# Shaping a nanobody against a Bradyrhizobium DUF2188 protein

The target is a DUF2188 domain-containing protein from Bradyrhizobium.

Target sequence: MPAYVASYDLKETKPDPHPTFLKQAAAQGWKLWILSSNNVRYRLPNTTLIGTFDNLAVAEARLEAARLATENEMGRNVTTSKWIVAEYGPTRFNSDERQSA

Starting nanobody, numbered sequentially along the chain: EVQLVESGGGLVQAGGSLRLFCAASGFTFSDHFMAWLRQAPGKRREWVAMIFNEETAFYADSVKDRFTISRDNAKNTVSLQMNSLKPEDTAIYFCAARDLGDPTPGFSWYHWGQGTQVTVSS

The two are predicted to dock like this:
Amino acid sequence: MPAYVASYDLKETKPDPHPTFLKQAAAQGWKLWILSSNNVRYRLPNTTLIGTFDNLAVAEARLEAARLATENEMGRNVTTSKWIVAEYGPTRFNSDERQSA
Amino acid sequence: EVQLVESGGGLVQAGGSLRLFCAASGFTFSDHFMAWLRQAPGKRREWVAMIFNEETAFYADSVKDRFTISRDNAKNTVSLQMNSLKPEDTAIYFCAARDLGDPTPGFSWYHWGQGTQVTVSS
């Protein structure tokens, strides 16, 4: 299955929707960490997610499902004011947050 | 003209089952995510389920393992099988459709039906 990267901005509200959105995105198959070839997980930039899905439309649906689930949990509107989802191939990355796999 | 027409609502006892239907017209059905949302009196409308294709469905935590969304692209219908119903499931249920591959920010890319009432008695 192809690999996808997503990046997004959430409209600022109180309470802050970001922690809940990350939880719901994880429930939809999105990941906050990218696995290196040496089996170390690197934390992705804020508001950046990766996942493997059947196609681009499914990846988009999984991001929207996360937004909808976040609205359900918080009982208020949650707006992805900016977003992008793209298939990615060979990737270079770094992070100051790392975790053994 | 885009139309979504819900049916199958009614009164049912707690623990019972009900099947909702949504008939869609006026757009290329296979090009849209289809969803069910519900609104109880005095509460905001909440998402229940979404389906992209006949194999790819998504559920809110509150209904997971009790409800099943399905679609029939040949008949342009979406259905929601609701099992193990609880009084908390009482709401107006709305069918909705979202465009694929042409997302406009905000709610402008969702089309809505008129809703069908589901009432679950204790």

Every structure and outcome here comes from a computer prediction, with nothing measured at the bench.

## The CDR2 and CDR3 loops

Q: What does R98H do in the binder's CDR3?

A: Computed binding stays about level, so the start remains the working design. Histidine gives up Arg98's salt bridge to target Glu60 and only grazes target Glu64, suggesting the bridge is dispensable here.

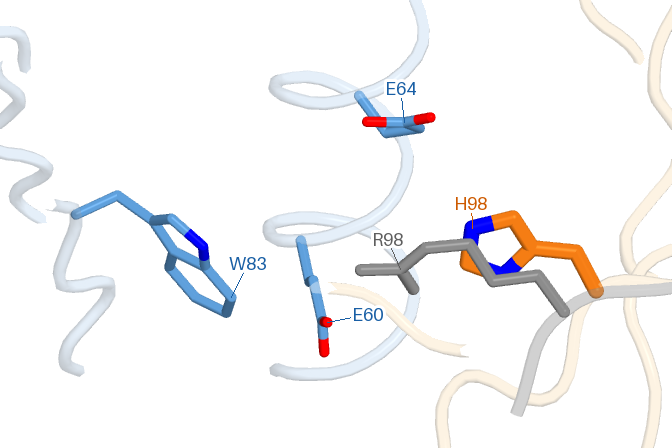
R98H, with the old side chain gray, the new one orange, and target Glu60, Glu64 and Trp83 blue. Throughout, dashed lines are the polar contacts of just the one model drawn; the description keeps to bonds found in a majority of the models.

Q: How does F58W in CDR2 fare?

A: The calculation has no preference. The larger ring still lies against target Ala61 and Arg62 but leaves Ala65, while binder Met50 loses target Ala61.

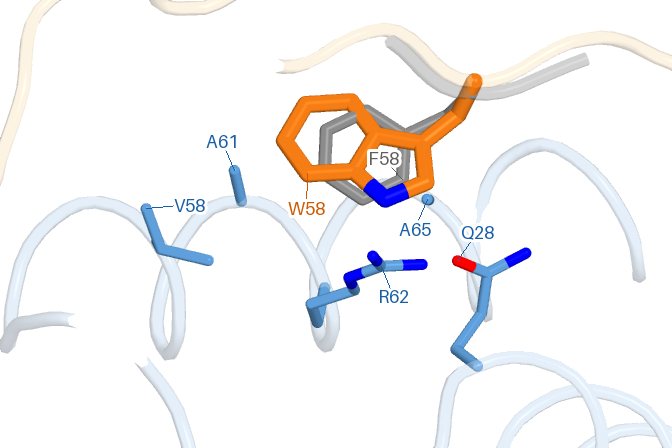
F58W beside target Ala61, Arg62 and Ala65.

Q: What about F107Y in CDR3?

A: Computed binding hardly moves. Phe107 has no stable partner, and tyrosine merely brushes target Asn77. Binder Gly101 gains a backbone hydrogen bond to target Glu60, without evident benefit.

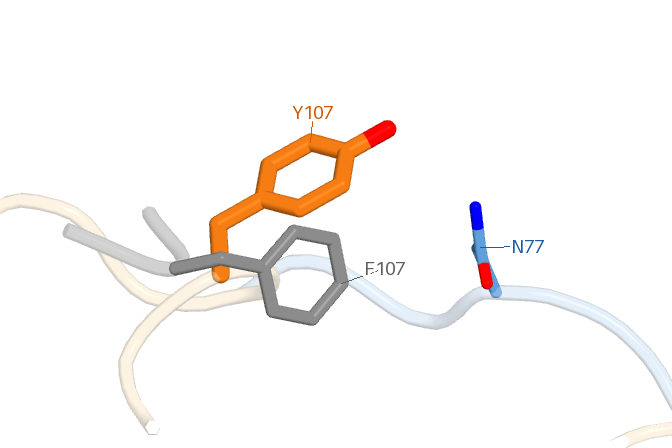
F107Y near target Asn77.

Q: What happens with M50F+R98Y+L100F, spanning both loops?

A: Computed binding goes down. Phe50 trades target Ala61 for Leu68, Tyr98 replaces the salt bridge to target Glu60 with a hydrogen bond, and Phe100 reaches target Ala57. Binder Phe58 loses target Ala61 and Ala65, possibly through crowding, but no single substitution can be blamed.

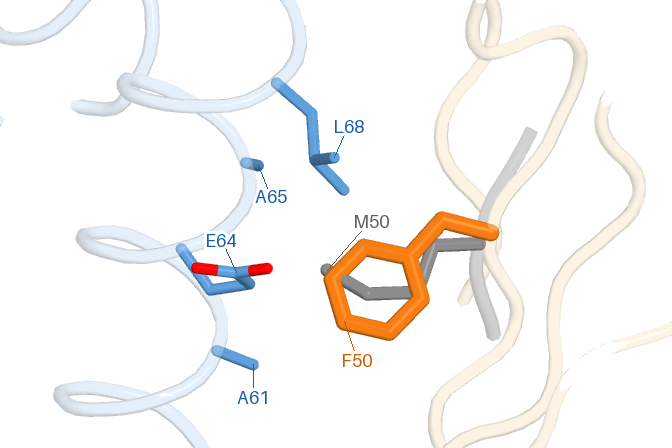
M50F among target Ala61, Glu64, Ala65 and Leu68.

Q: How does F52V in CDR2 compare?

A: Computed binding goes up sharply, and this becomes the working design. Phe52 rests on target Ala57 and Val58, whereas valine sits against Ala57 and Ala61. Target Glu60 also gains packing from binder Phe33 and a backbone hydrogen bond from binder Gly101. A compact side chain probably lets the loops settle against this alanine-rich helix.

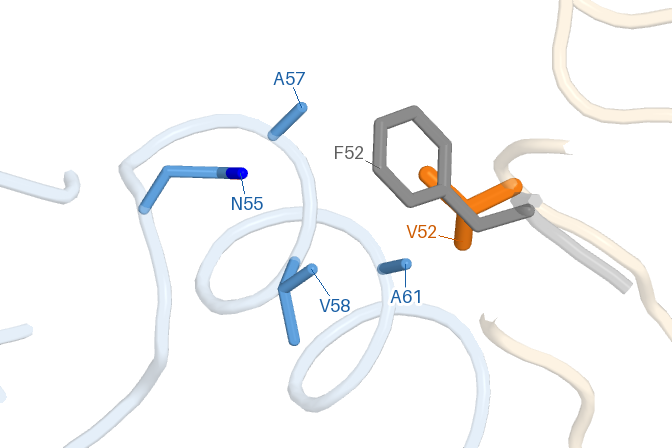
F52V beside target Ala57, Val58 and Ala61.

Q: What does M50Y+R98H+G101T do across the two loops?

A: The calculation strongly disfavors it. The binder shifts, Tyr50 loses methionine's contacts with target Ala65 and Leu68, and neither His98 nor Thr101 holds target Glu60. Binder Val52 also leaves target Ala57, so nonpolar and polar contacts suffer together.

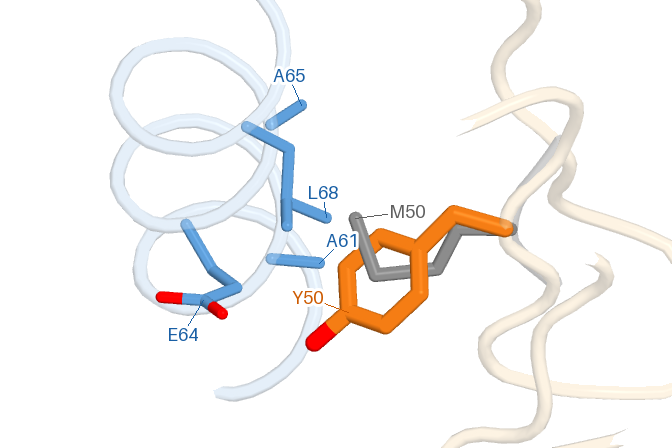
M50Y with target Ala61, Glu64, Ala65 and Leu68.

Q: And G101A alone, in CDR3?

A: By the model, it is about as likely to bind. The backbone hydrogen bond to target Glu60 disappears, as do binder Arg44's salt bridge to target Glu71 and binder Thr56's packing against target Val58. The contacts do not explain why this costs so little.

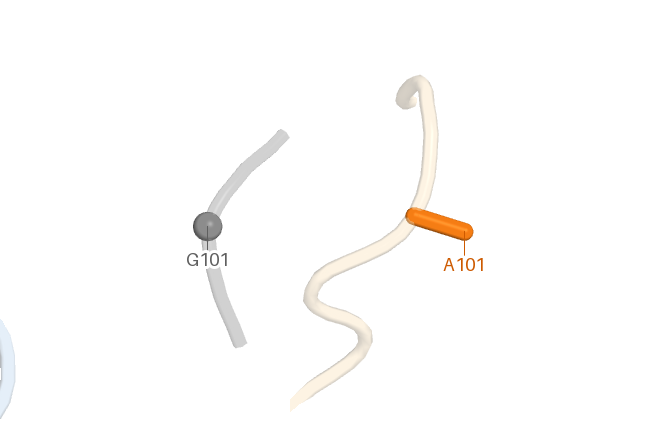
G101A, with the old binder laid onto the new pose.

Q: How does M50Y+R98H+G101K fare?

A: Computed binding drops steeply. Tyr50 again misses target Ala65 and Leu68, His98 only skims target Glu60, and Lys101 finds no lasting partner. Since R98H and G101A are each tolerated in earlier trials, suspicion falls on the rigid ring at binder position 50, though no trial isolates it.

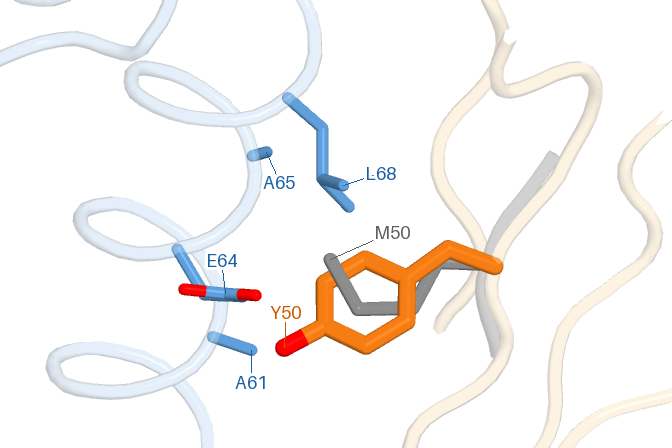
M50Y facing target Ala61, Glu64, Ala65 and Leu68.

## The far end of CDR3

Q: What comes of G101P+W109S+Y110H?

A: Computed binding is essentially unchanged. Pro101 drops the backbone bond to target Glu60, Ser109 loses a faint touch on target Trp83, and His110 lacks tyrosine's hydrogen bond to target Glu64. New packing between binder Phe107 and target Leu68 may compensate.

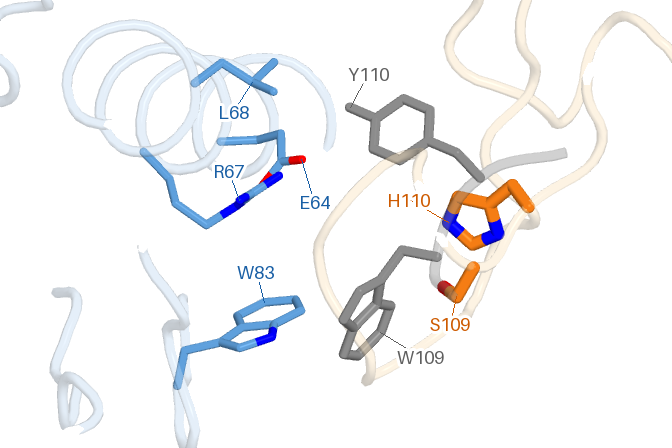
W109S+Y110H near target Glu64, Arg67, Leu68 and Trp83.

Q: What does Y110R do?

A: The calculation favors it, and it joins the working design. Arg110 makes no steady contact itself, but binder Trp109 takes over from Tyr110 in hydrogen bonding to target Glu64. The benefit therefore looks indirect, perhaps arising from a better placed tryptophan.

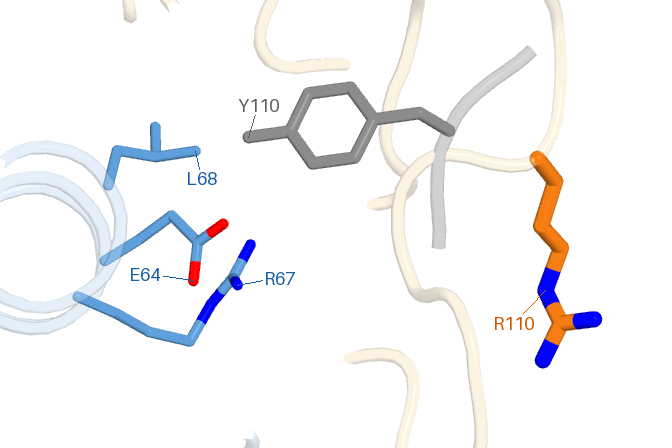
Y110R near target Glu64, Arg67 and Leu68.

Q: What about W109Y next door?

A: This variant is less likely to bind, by the model. Tyrosine fails to keep the hydrogen bond to target Glu64, and binder Arg98 loses a salt bridge to the same residue. Tryptophan's ring NH may meet that carboxylate at an angle the tyrosine hydroxyl cannot match.

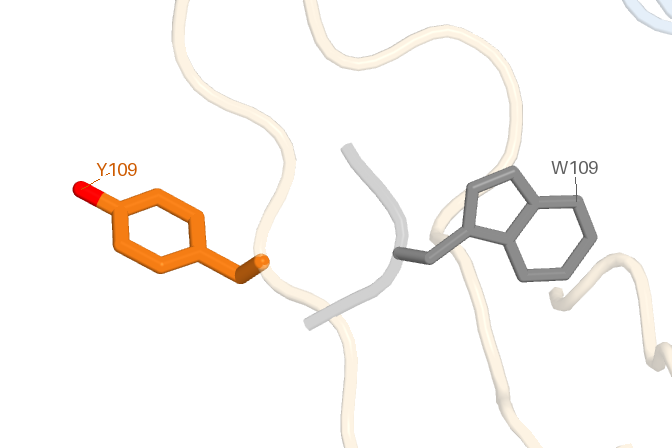
W109Y, with the old binder superimposed on the new pose.

## CDR1 and CDR2 along the helix

Q: How does T56W in CDR2 fare?

A: Computed binding holds about steady. Tryptophan keeps target Val58 and extends to Asp54 in a target loop, while binder Val52 loses target Ala61. The gain and loss may cancel.

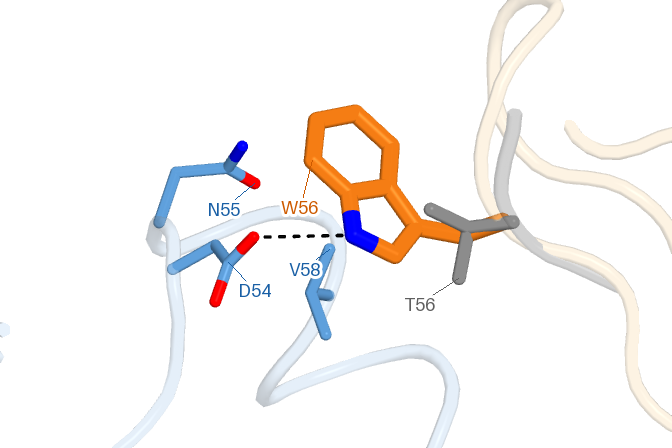
T56W beside target Asp54, Asn55 and Val58.

Q: What does N53D do in the same loop?

A: The calculation rates it about the same. Asn53 only grazes target Val58, and aspartate has no regular partner, so the added charge seems to lie outside the interface.

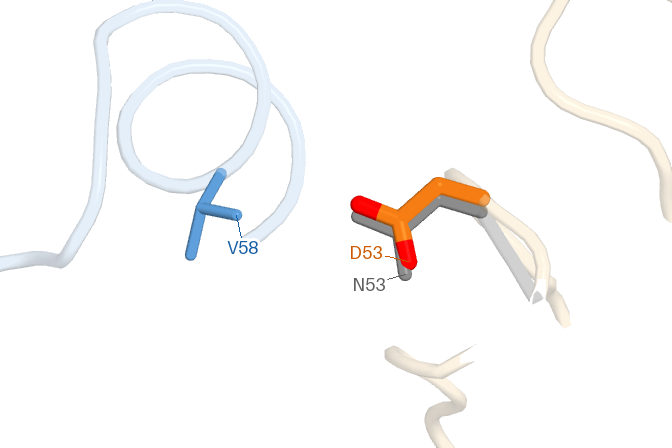
N53D near target Val58.

Q: What happens with F33W in CDR1?

A: By the model, binding is about equally likely. The bigger ring adds target Glu64 to its contacts with Glu60 and Ala61. However, binder Val52 leaves target Ala57 and Ala61, and binder Arg98 loses its bridge to target Glu64. Extra bulk appears to displace existing contacts.

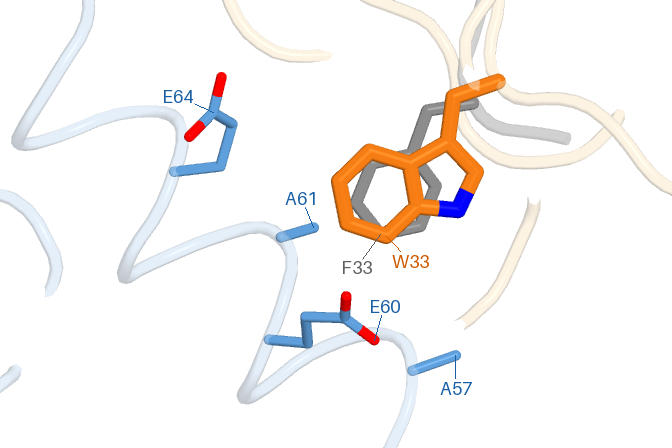
F33W with target Ala57, Glu60, Ala61 and Glu64.

Q: How does V52I in CDR2 compare?

A: Computed binding barely changes, so valine stays. Isoleucine keeps target Ala61 and swaps Ala57 for Val58, suggesting that either branched aliphatic side chain suits this patch.

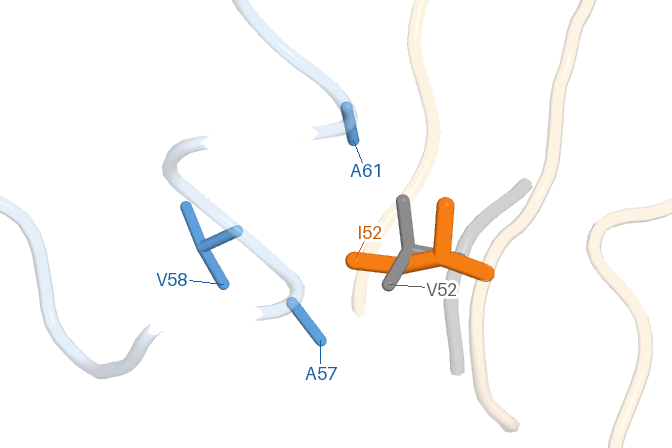
V52I against target Ala57, Val58 and Ala61.

## Across the three loops

Q: What does F33I+T56D+F58L do in CDR1 and CDR2?

A: It is neither favored nor disfavored by the calculation. Ile33 releases target Glu60, Leu58 releases target Ala65, and Asp56 puts a negative charge near target Asp54. Binder Trp47 now covers target Ala65 and binder Trp109 leans on target Glu64, which may offset the losses and charge repulsion.

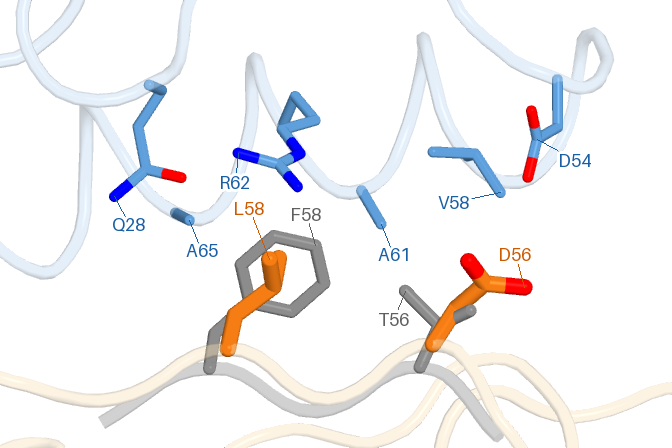
T56D+F58L near target Asp54, Val58, Ala61, Arg62 and Ala65.

Q: What about L100H+G101R+W109Y in CDR3?

A: Computed binding falls a long way. His100 stays marginal, like the leucine it replaces, and Arg101 loses the backbone bond to target Glu60. Tyr109 moves to target Leu68, leaving target Glu64 without its hydrogen bond, and binder Arg98's bridge to that glutamate also breaks. W109Y is disfavored alone, and its companions probably deepen the loss.

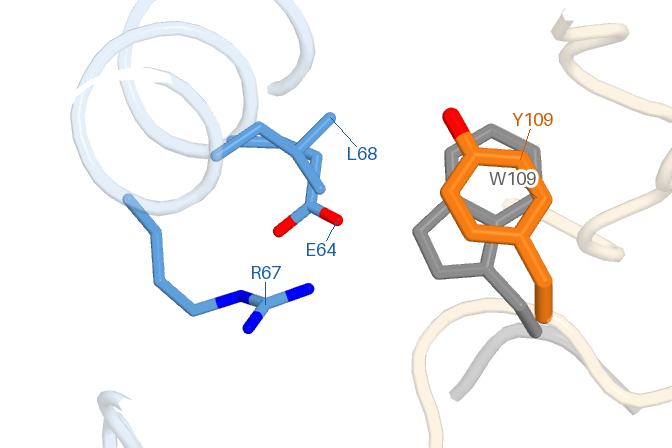
W109Y beside target Glu64, Arg67 and Leu68.

Q: How does F33L+F58L+D99R, with a substitution in each loop, fare?

A: Computed binding goes up, and all three enter the working design. Leu33 keeps target Ala61 but releases Glu60, while Leu58 keeps target Ala61 and Arg62 but releases Ala65. Binder Trp47, Val52 and Trp109 gain packing against target Ala65, Val58 and Glu64, respectively.

Those same gains accompany the neutral F33I+T56D+F58L, so they are unlikely to be the whole explanation. Arg99, like the aspartate before it, only brushes target Glu60, but a positive charge may suit this acidic surface better. The credit belongs to the combination.

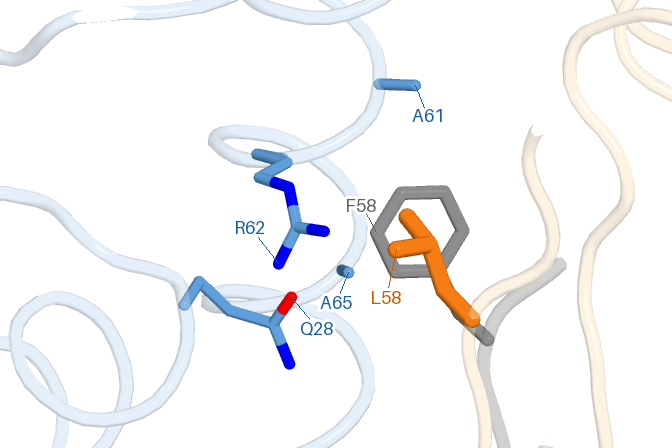
F58L with target Gln28, Ala61, Arg62 and Ala65.

## The whole interface

The best design overall carries F33L+F52V+F58L+D99R+Y110R. Its computed binding is far above the start's, and its interface is predicted with confidence.

Final sequence: EVQLVESGGGLVQAGGSLRLFCAASGFTFSDHLMAWLRQAPGKRREWVAMIVNEETALYADSVKDRFTISRDNAKNTVSLQMNSLKPEDTAIYFCAARRLGDPTPGFSWRHWGQGTQVTVSS

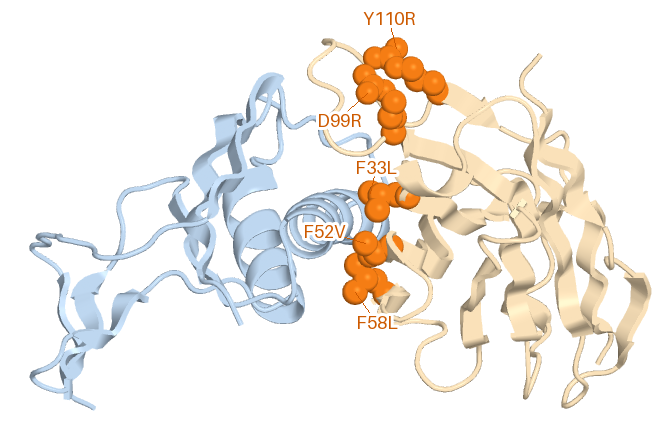
The final complex, with the target pale blue, the binder pale orange and side chains that differ from the start as orange spheres.

The predictions favor modest nonpolar side chains against the target's helical face of Ala57, Val58, Ala61 and Ala65. The clearest case is binder position 52, where valine far outperforms phenylalanine and isoleucine does about as well as valine. Flexible Met50 fits alongside, and leucine suffices at binder positions 33 and 58.

At target Glu60 and Glu64, the calculation favors positive charge and hydrogen bond donors, supplied by binder Arg98, the Gly101 backbone and Trp109, with Arg110 apparently helping indirectly. In the binder's framework, Trp47 covers target Ala65, Leu68 and Ala69, and Arg44 pairs with target Glu71, though neither is ever substituted.

The predictions argue against phenylalanine at binder position 52, and against tyrosine at 109 once Arg110 is present. Aromatic rings at 50 also look risky, although they appear only in combinations. Enlarging binder position 33, 56 or 58 to tryptophan rearranges contacts without raising computed binding.